# Design review: a helical minibinder against holin

The starting design is an 84-residue minibinder that rests two helices against a largely helical surface of its target, a holin.

Target sequence: MARQRKEPLEVLTDIIAKRQPLSLRDVRYYAHCYVAMREWSAEEMYAFVREHFSVDEKNKVTLRVE

Starting design: SSEEEFERAFERFILLALRVIFGERASDEAKLRFVDIMKENKEKFEDIILALDRIESESELARAQLEVVDKNPELKSLIRRALQ

Structure prediction before any mutation:
């Protein structure tokens, strides 16, 4: 068990970096594995993902490229 | 459509399993492996997943899910792989 809880952005970055491209629904499945994001509503999570990551017209999520 | 119904049922199955089968004691890594494994195998369990989704009561659903896992050797095996 980790001694420190990861922050939501770090959690999502880990998920997406390892698994991209993946759907928004899939991101939610993996995010629920972490305490930091377990209580987030779908709407909150999707808004946060769209704010920080690339989401295409088919709702596939990837890391942003500078 | 029936594809959307299955996707919602699968989501409900996964989120409940993370809470009642894996719980707080299972590592994040085990939970992540479980999601990976189930996504690769979800069509195999479509009938079971849809049948469980007909249960509206969350407490009844939790009990039914545990029973299904206990009585389905292949599903139990997949869960054991995740916990490894």
């Amino acid at each position: 068990m980790a001694r420190q809880r990861k922050e939501p952005l770090e959690v999502l970055t880990d998920i997406i970096a390892k698994r991209q491209p993946l759907s928004l629904r899939d991101v939610r499945y993996y995010a629920h594995c972490y305490v930091a994001m377990r209580e987030w509503s779908a709407e909150e999570m999707y808004a946060f993902v769209r704010e920080h990551f690339s989401v295409d017209e088919k709702n596939k999520v990837t890391l942003r490229v500078e | 459509s029936s594809e959307e119904e299955f996707e919602r049922a699968f989501e409900r199955f996964i989120l409940l399993a993370l809470r009642v089968i894996f719980g707080e004691r299972a590592s994040d890594e085990a939970k992540l492996r479980f999601v990976d494994i189930m996504k690769e195998n979800k069509e195999k369990f479509e009938d079971i997943i849809l049948a469980l989704d007909r249960i509206e009561s969350e407490s009844e659903l939790a009990r039914a899910q545990l029973e299904v896992v206990d009585k389905n050797p292949e599903l139990k095996s997949l869960i054991r792989r995740a916990l490894q």

On binder helix 1, Phe10 and Glu11 lie against target Tyr29, Glu11 pairs with target Arg25 and Arg28, and Leu15 and Leu18 meet target His32. On helix 2, Asp28, Lys31, Leu32 and Val35 cover target Tyr29, Tyr30, Cys33 and Tyr34 between them. Binder Asp36 and Lys39 form salt bridges to target Arg19 and Asp26, respectively.

Every structure and effect described here is a prediction, with no binding measurements behind it. Each trial modifies the incumbent, the best design so far, and is compared with it.

## Trial 1: L18M and V35T

Binder Leu18 sits against target His32 and Cys33, and Val35 against target Tyr29 and Tyr30. The double variant is a poorer predicted binder, with no reliable placement on the target. Threonine brings a hydroxyl to the aromatic rings and methionine is more flexible than leucine, so either change could be responsible.

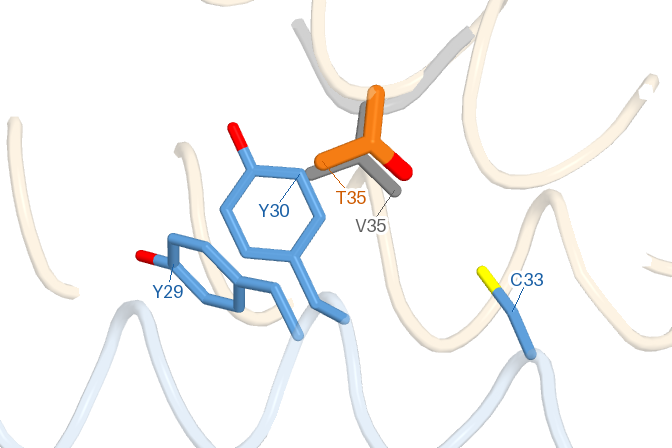
V35T beside target Tyr29, Tyr30 and Cys33, with the old side chain gray, the new one orange and target residues blue. Dashes in these pictures mark polar contacts in a single prediction; a bond that most other predictions lack is treated as absent in the text.

## Trial 2: F10L and V35I

Binder Phe10 and Val35 both touch target Tyr29, from different helices, and Val35 also touches Tyr30. Predicted affinity decreases, and the binding mode becomes uncertain. Both positions stay hydrophobic, which suggests that shape matters here, though the lost ring and the added carbon cannot be judged separately.

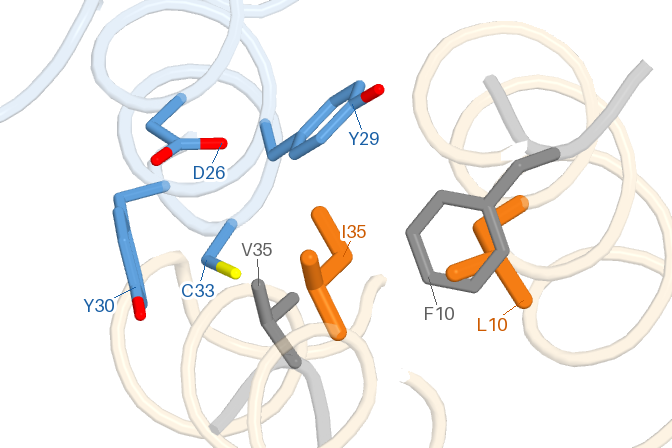
V35I and F10L, laid onto the earlier pose, with target Asp26, Tyr29, Tyr30 and Cys33.

## Trial 3: F10L and D28E

F10L replaces the ring that meets target Tyr29, while D28E lengthens the binder aspartate lying against target Tyr34. The pair is predicted to destabilize the complex and yields no dependable pose. F10L is common to this trial and the previous one, which casts suspicion on it without isolating it.

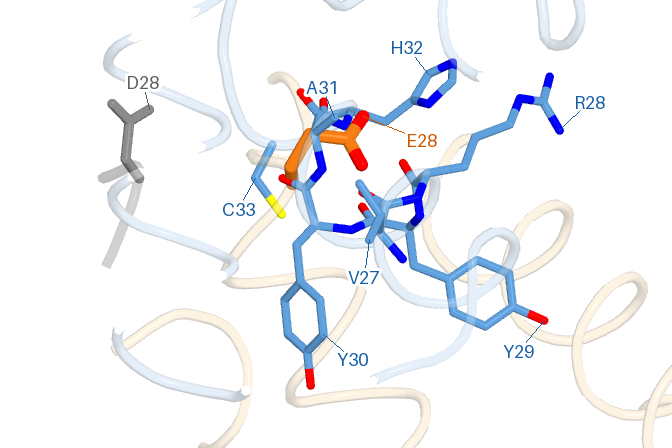
D28E, laid onto the earlier pose, with target residues Val27 through Cys33.

## Trial 4: E7A

Binder Glu7, on helix 1, only grazes target Arg25 and Tyr29. With alanine there, predicted binding is stronger, and the variant becomes the incumbent. Ala7 nestles against Arg25, and binder Glu11 gains contact with the same arginine. An acid near an arginine looks attractive on paper, but a short side chain may simply let the helix settle closer.

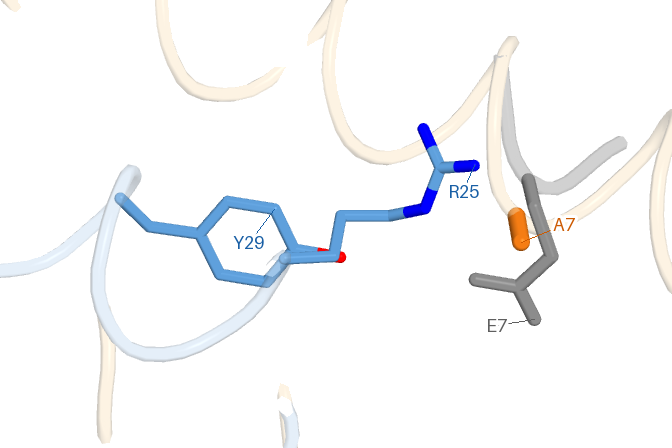
E7A with target Arg25 and Tyr29.

## Trial 5: I14F

Binder Ile14 is another helix 1 residue in contact with target Tyr29. Phenylalanine in its place is expected to hurt badly, and the variant cannot be placed with confidence. Several binder side chains already surround Tyr29, so there is probably little room for a rigid ring.

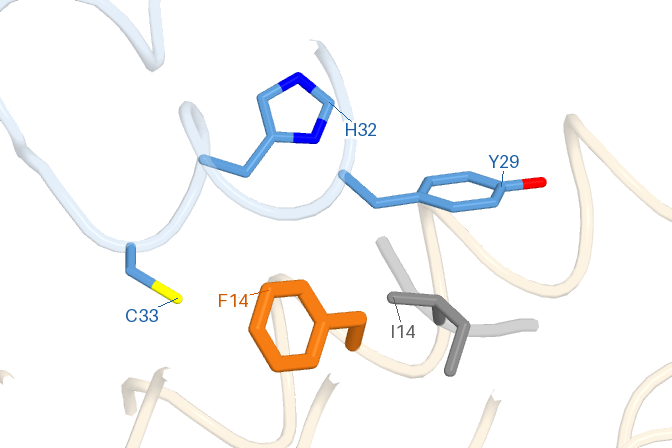
I14F with target Tyr29, His32 and Cys33.

## Trial 6: L15H

Binder Leu15 makes a nonpolar contact with target His32. The histidine variant is a much better predicted binder and takes over as the incumbent.

His15 keeps that contact, adds a hydrogen bond to His32 and reaches target Arg38. Binder Glu11 also rearranges, leaving target Arg25 to lie against Arg28 and His32 and to hydrogen-bond with the latter. Imidazole offers both a flat surface and hydrogen-bonding nitrogens, so the gain plausibly comes from a small polar network around His32 that leucine cannot join.

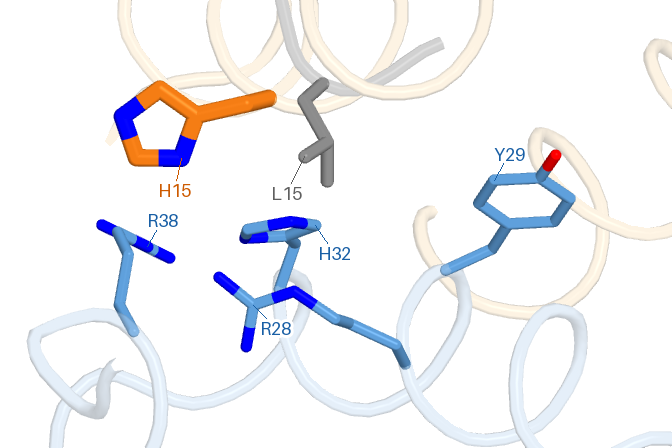
L15H with target Arg28, Tyr29, His32 and Arg38.

## Trial 7: D28S and V35I

On helix 2, binder Asp28 touches the target's loop residue Tyr34, and Val35 touches target Tyr29 and Tyr30. Predicted affinity decreases sharply, and no trustworthy pose emerges. Serine removes a charge and isoleucine adds bulk, but their effects are confounded.

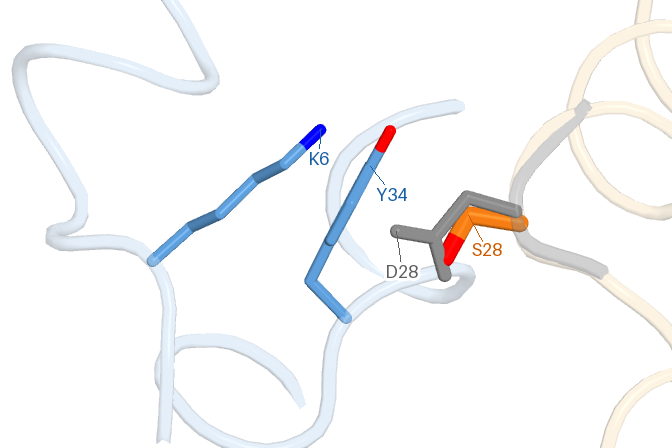
D28S, laid onto the earlier pose, with target Lys6 and Tyr34.

## Trial 8: R19S

The binder's own Arg19, on helix 1, has no lasting contact with the target. Serine leaves predicted binding essentially unchanged, and the incumbent stays. Ser19 makes no steady contact either, as expected of a position outside the interface. Binder Glu11 regains its salt bridge to target Arg25 and loses some contact with His32, to no evident net effect.

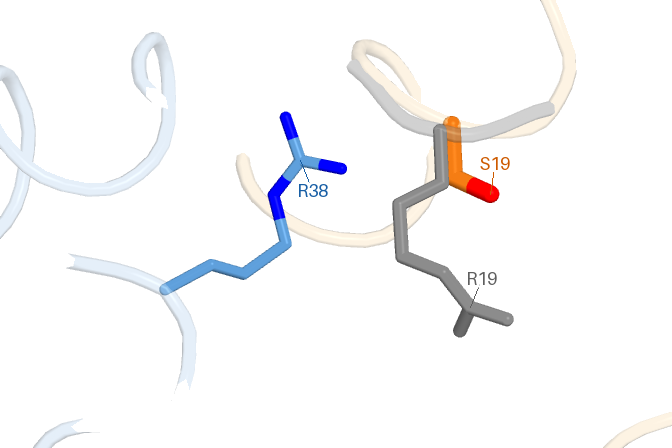
R19S with target Arg38.

## Trial 9: A7E

In the incumbent, binder Ala7 rests on target Arg25 and makes a backbone hydrogen bond to Tyr29. Restoring glutamate is predicted to destabilize the complex substantially. Glu7 still touches Arg25 and hydrogen-bonds to Tyr29, and binder Glu11 pairs with Arg25, so the contacts alone do not explain the loss. The result agrees with trial 4 in suggesting a preference for a small residue.

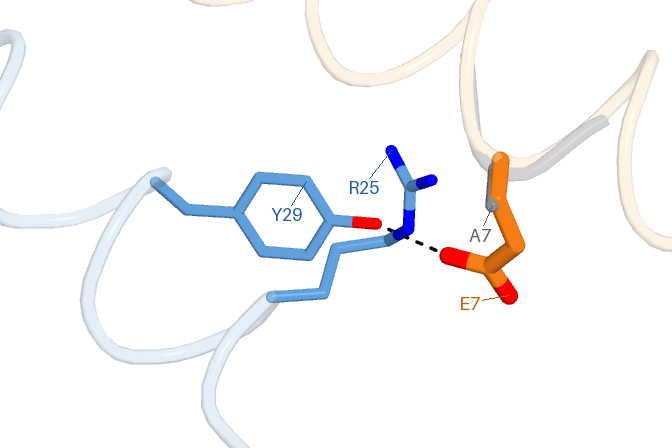
A7E with target Arg25 and Tyr29.

## Trial 10: E11W

Binder Glu11 lies against target Arg28, Tyr29 and His32, with a salt bridge to the arginine and a hydrogen bond to the histidine. Predicted binding is far weaker with tryptophan, and the docking arrangement is unresolved. An indole can stack on such residues, but it cannot stand in for the carboxylate and may also be too large.

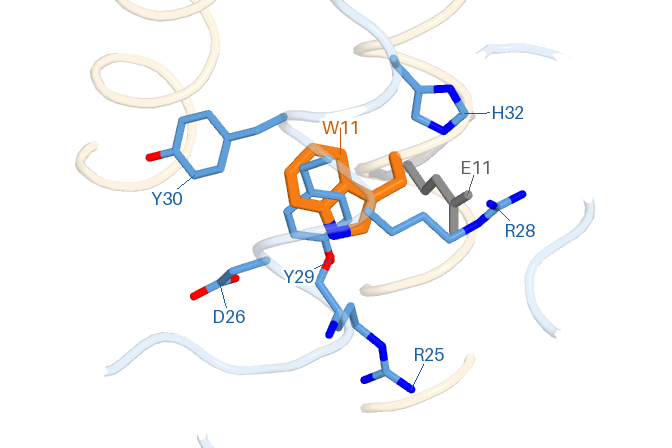
E11W, laid onto the earlier pose, with target Arg25, Asp26, Arg28, Tyr29, Tyr30 and His32.

## Trial 11: V35Q

Only binder Val35, which contacts target Tyr29 and Tyr30, changes here. The glutamine variant is a much poorer predicted binder and has no well-defined pose. A long side chain ending in a polar amide probably fits badly where a compact hydrocarbon meets the two tyrosines.

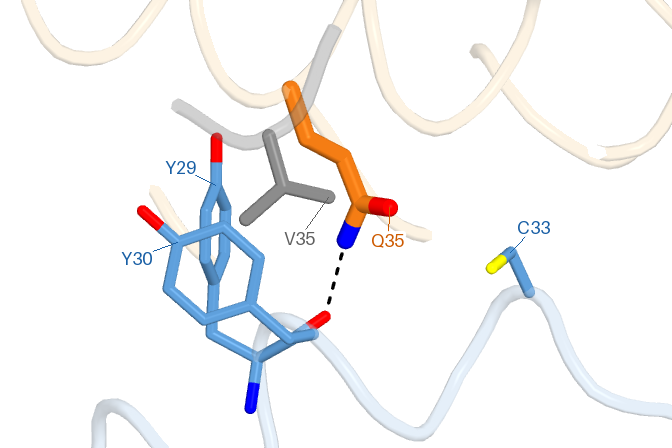
V35Q with target Tyr29, Tyr30 and Cys33.

## Trial 12: A7W

Tryptophan replaces binder Ala7, the neighbor of target Arg25 and Tyr29. Predicted affinity decreases steeply. Trp7 does lie against Arg25, but the backbone hydrogen bond to Tyr29 disappears and binder Glu11 loses packing against target Arg28. The bulky ring may hold this end of the helix away from the target.

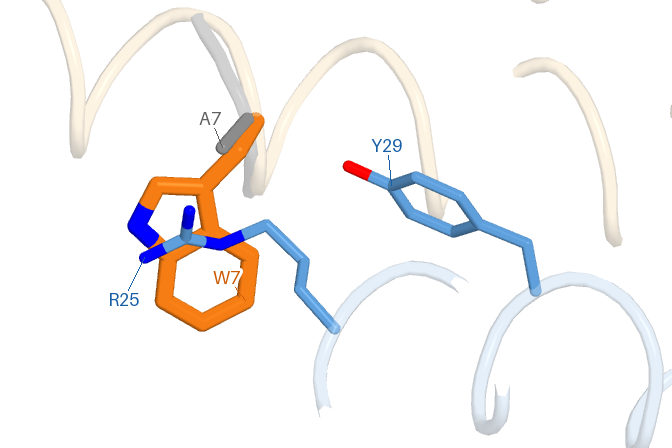
A7W with target Arg25 and Tyr29.

## Trial 13: E11S

This change shortens binder Glu11, the partner of target Arg28, Tyr29 and His32, to a small polar residue. It is expected to hurt considerably. Ser11 retains only Tyr29. Elsewhere, binder His15 loses target Arg38 and binder Lys39 loses Tyr29. Since both a larger and a smaller neutral residue fare poorly, the position appears to need glutamate's combination of charge and reach.

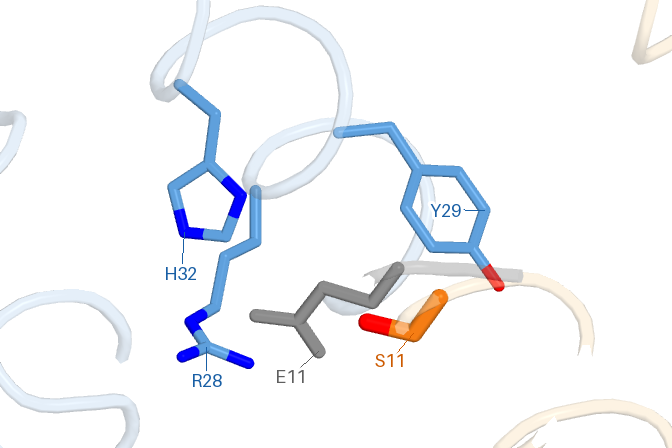
E11S with target Arg28, Tyr29 and His32.

## Trial 14: D36Q

Binder Asp36 forms a salt bridge with target Arg19 and both touches and hydrogen-bonds to target Tyr30. With glutamine, predicted binding is much weaker, and the binder's position becomes unclear. The neutral amide cannot form the salt bridge, and its extra length may spoil the geometry at the tyrosine.

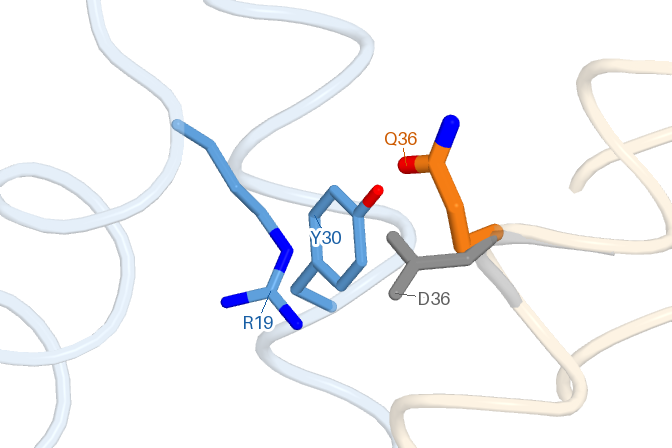
D36Q, laid onto the earlier pose, with target Arg19 and Tyr30.

## Trial 15: V35I

This time isoleucine alone replaces binder Val35 against target Tyr29 and Tyr30. It is predicted to destabilize the complex severely, leaving no credible pose. One added carbon is enough, which points to a tight fit. Together with the threonine and glutamine variants, this suggests a site that needs both valine's size and its nonpolar character. V35I could also account for the losses in trials 2 and 7, so these say little about F10L or D28S.

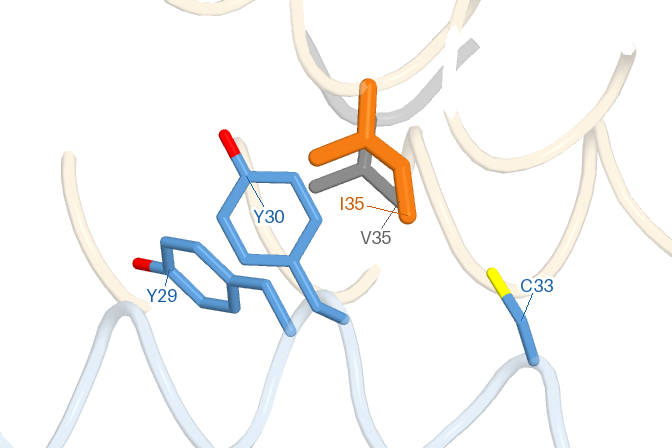
V35I with target Tyr29, Tyr30 and Cys33.

## Trial 16: A7I

Binder Ala7, with its contact to target Arg25 and backbone hydrogen bond to Tyr29, becomes a branched hydrophobic residue. The variant is a far poorer predicted binder, and its placement is unreliable. Acidic, aromatic and aliphatic side chains all trail alanine here, making size the likeliest common cause.

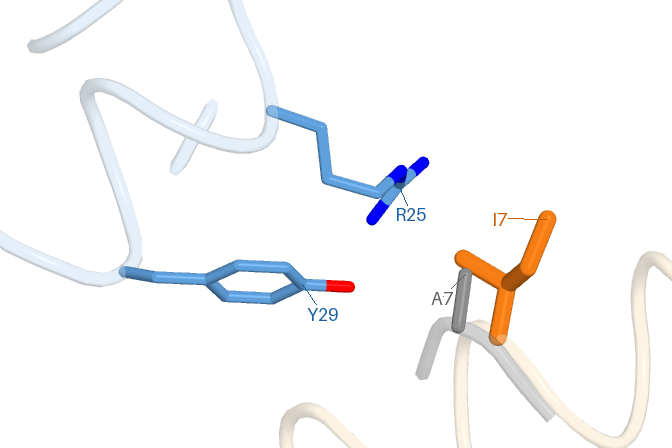
A7I with target Arg25 and Tyr29.

## Trial 17: K31D

Binder Lys31 touches target Cys33 and sits near the like charge of target Arg38. When the charge is reversed, predicted affinity decreases greatly.

Asp31 keeps Cys33 but pairs with target Arg3 instead of Arg38. Binder Asp28 and the Gly23 backbone also engage Arg3, and Glu11 pairs with target Arg25, while binder Leu32 loses target Ile15. That lost hydrophobic contact may matter, but the contacts give no clear explanation. Additional salt bridges do not guarantee a better prediction.

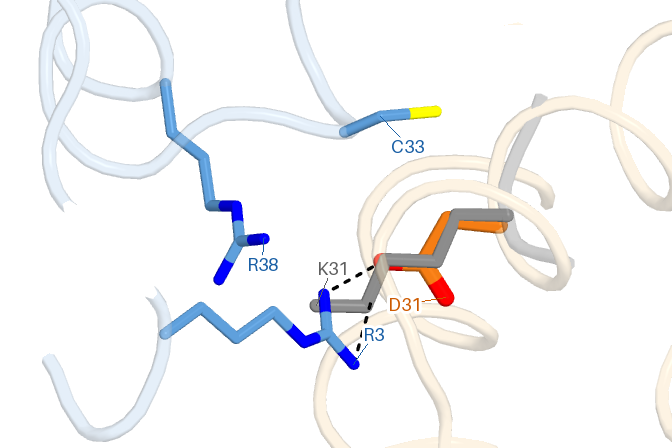
K31D with target Arg3, Cys33 and Arg38.

## Trial 18: R8D and K39L

Binder Arg8 has no persistent target contact. Binder Lys39 lies along target Asp26, Tyr29 and Tyr30 and forms a salt bridge with the aspartate. Together the changes are predicted to stabilize the complex, and the variant becomes the incumbent.

Asp8 forms a salt bridge with target Arg25, which also gains a hydrogen bond from the backbone of binder Ala7. Leu39 gives up the ion pair but still touches the same target residues, while binder Leu32 loses Tyr30. An acid suits this arginine-rich patch and leucine suits the tyrosines, but neither change is tested alone, so the credit cannot be assigned.

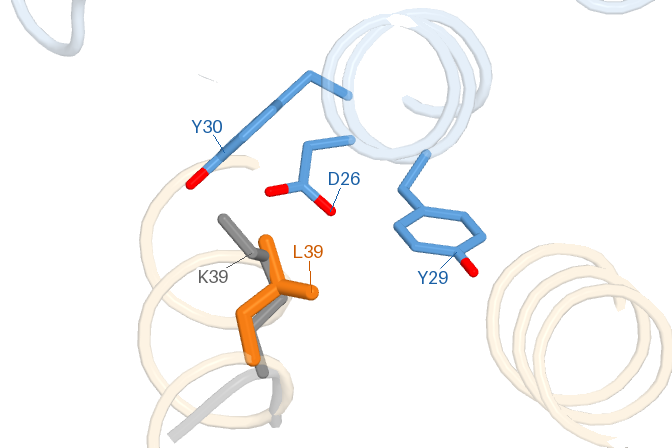
K39L with target Asp26, Tyr29 and Tyr30.

## The final design

The best design overall carries E7A, R8D, L15H and K39L. It is a far better predicted binder than the start, and its interface is modelled with confidence.

Final sequence: SSEEEFADAFERFIHLALRVIFGERASDEAKLRFVDIMLENKEKFEDIILALDRIESESELARAQLEVVDKNPELKSLIRRALQ

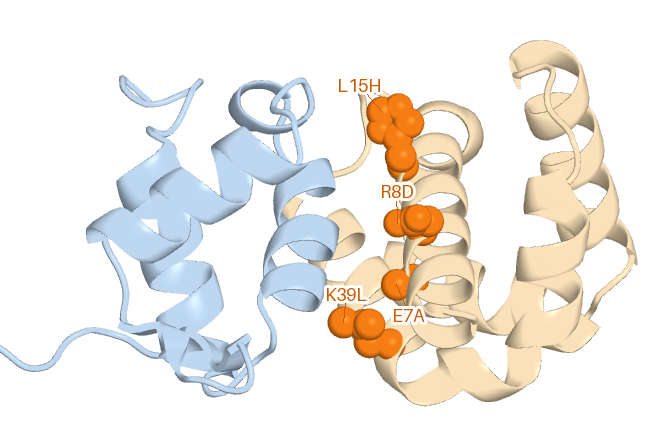
The whole final complex, with the target pale blue, the binder pale orange and side chains that differ from the start as orange spheres.

## What this target wants

Along binder helix 1, the predictions favor close approach and polar complementarity. Position 7 does best with alanine beside target Arg25 and Tyr29. Position 11 needs glutamate, which in the final design links target Arg25, Arg28 and His32. Histidine at 15 adds a hydrogen bond to His32 and brings the largest predicted gain. Binder position 19 tolerates serine.

Around target Tyr29, Tyr30 and Cys33, the predictions favor closely fitted hydrophobic side chains, especially binder Val35 and Ile14. Binder Phe10, Leu18 and Leu32 complete this surface, though none is tested alone. On helix 2, Asp36 is worth keeping for target Arg19 and Tyr30, and lysine is preferred to aspartate at 31 despite the nearby target Arg38. Binder Asp8 and Leu39 are supported only as a pair.

The predictions argue against added bulk at binder positions 7, 14 and 35, a polar side chain at 35, and removal of the carboxylate at 11 or 36.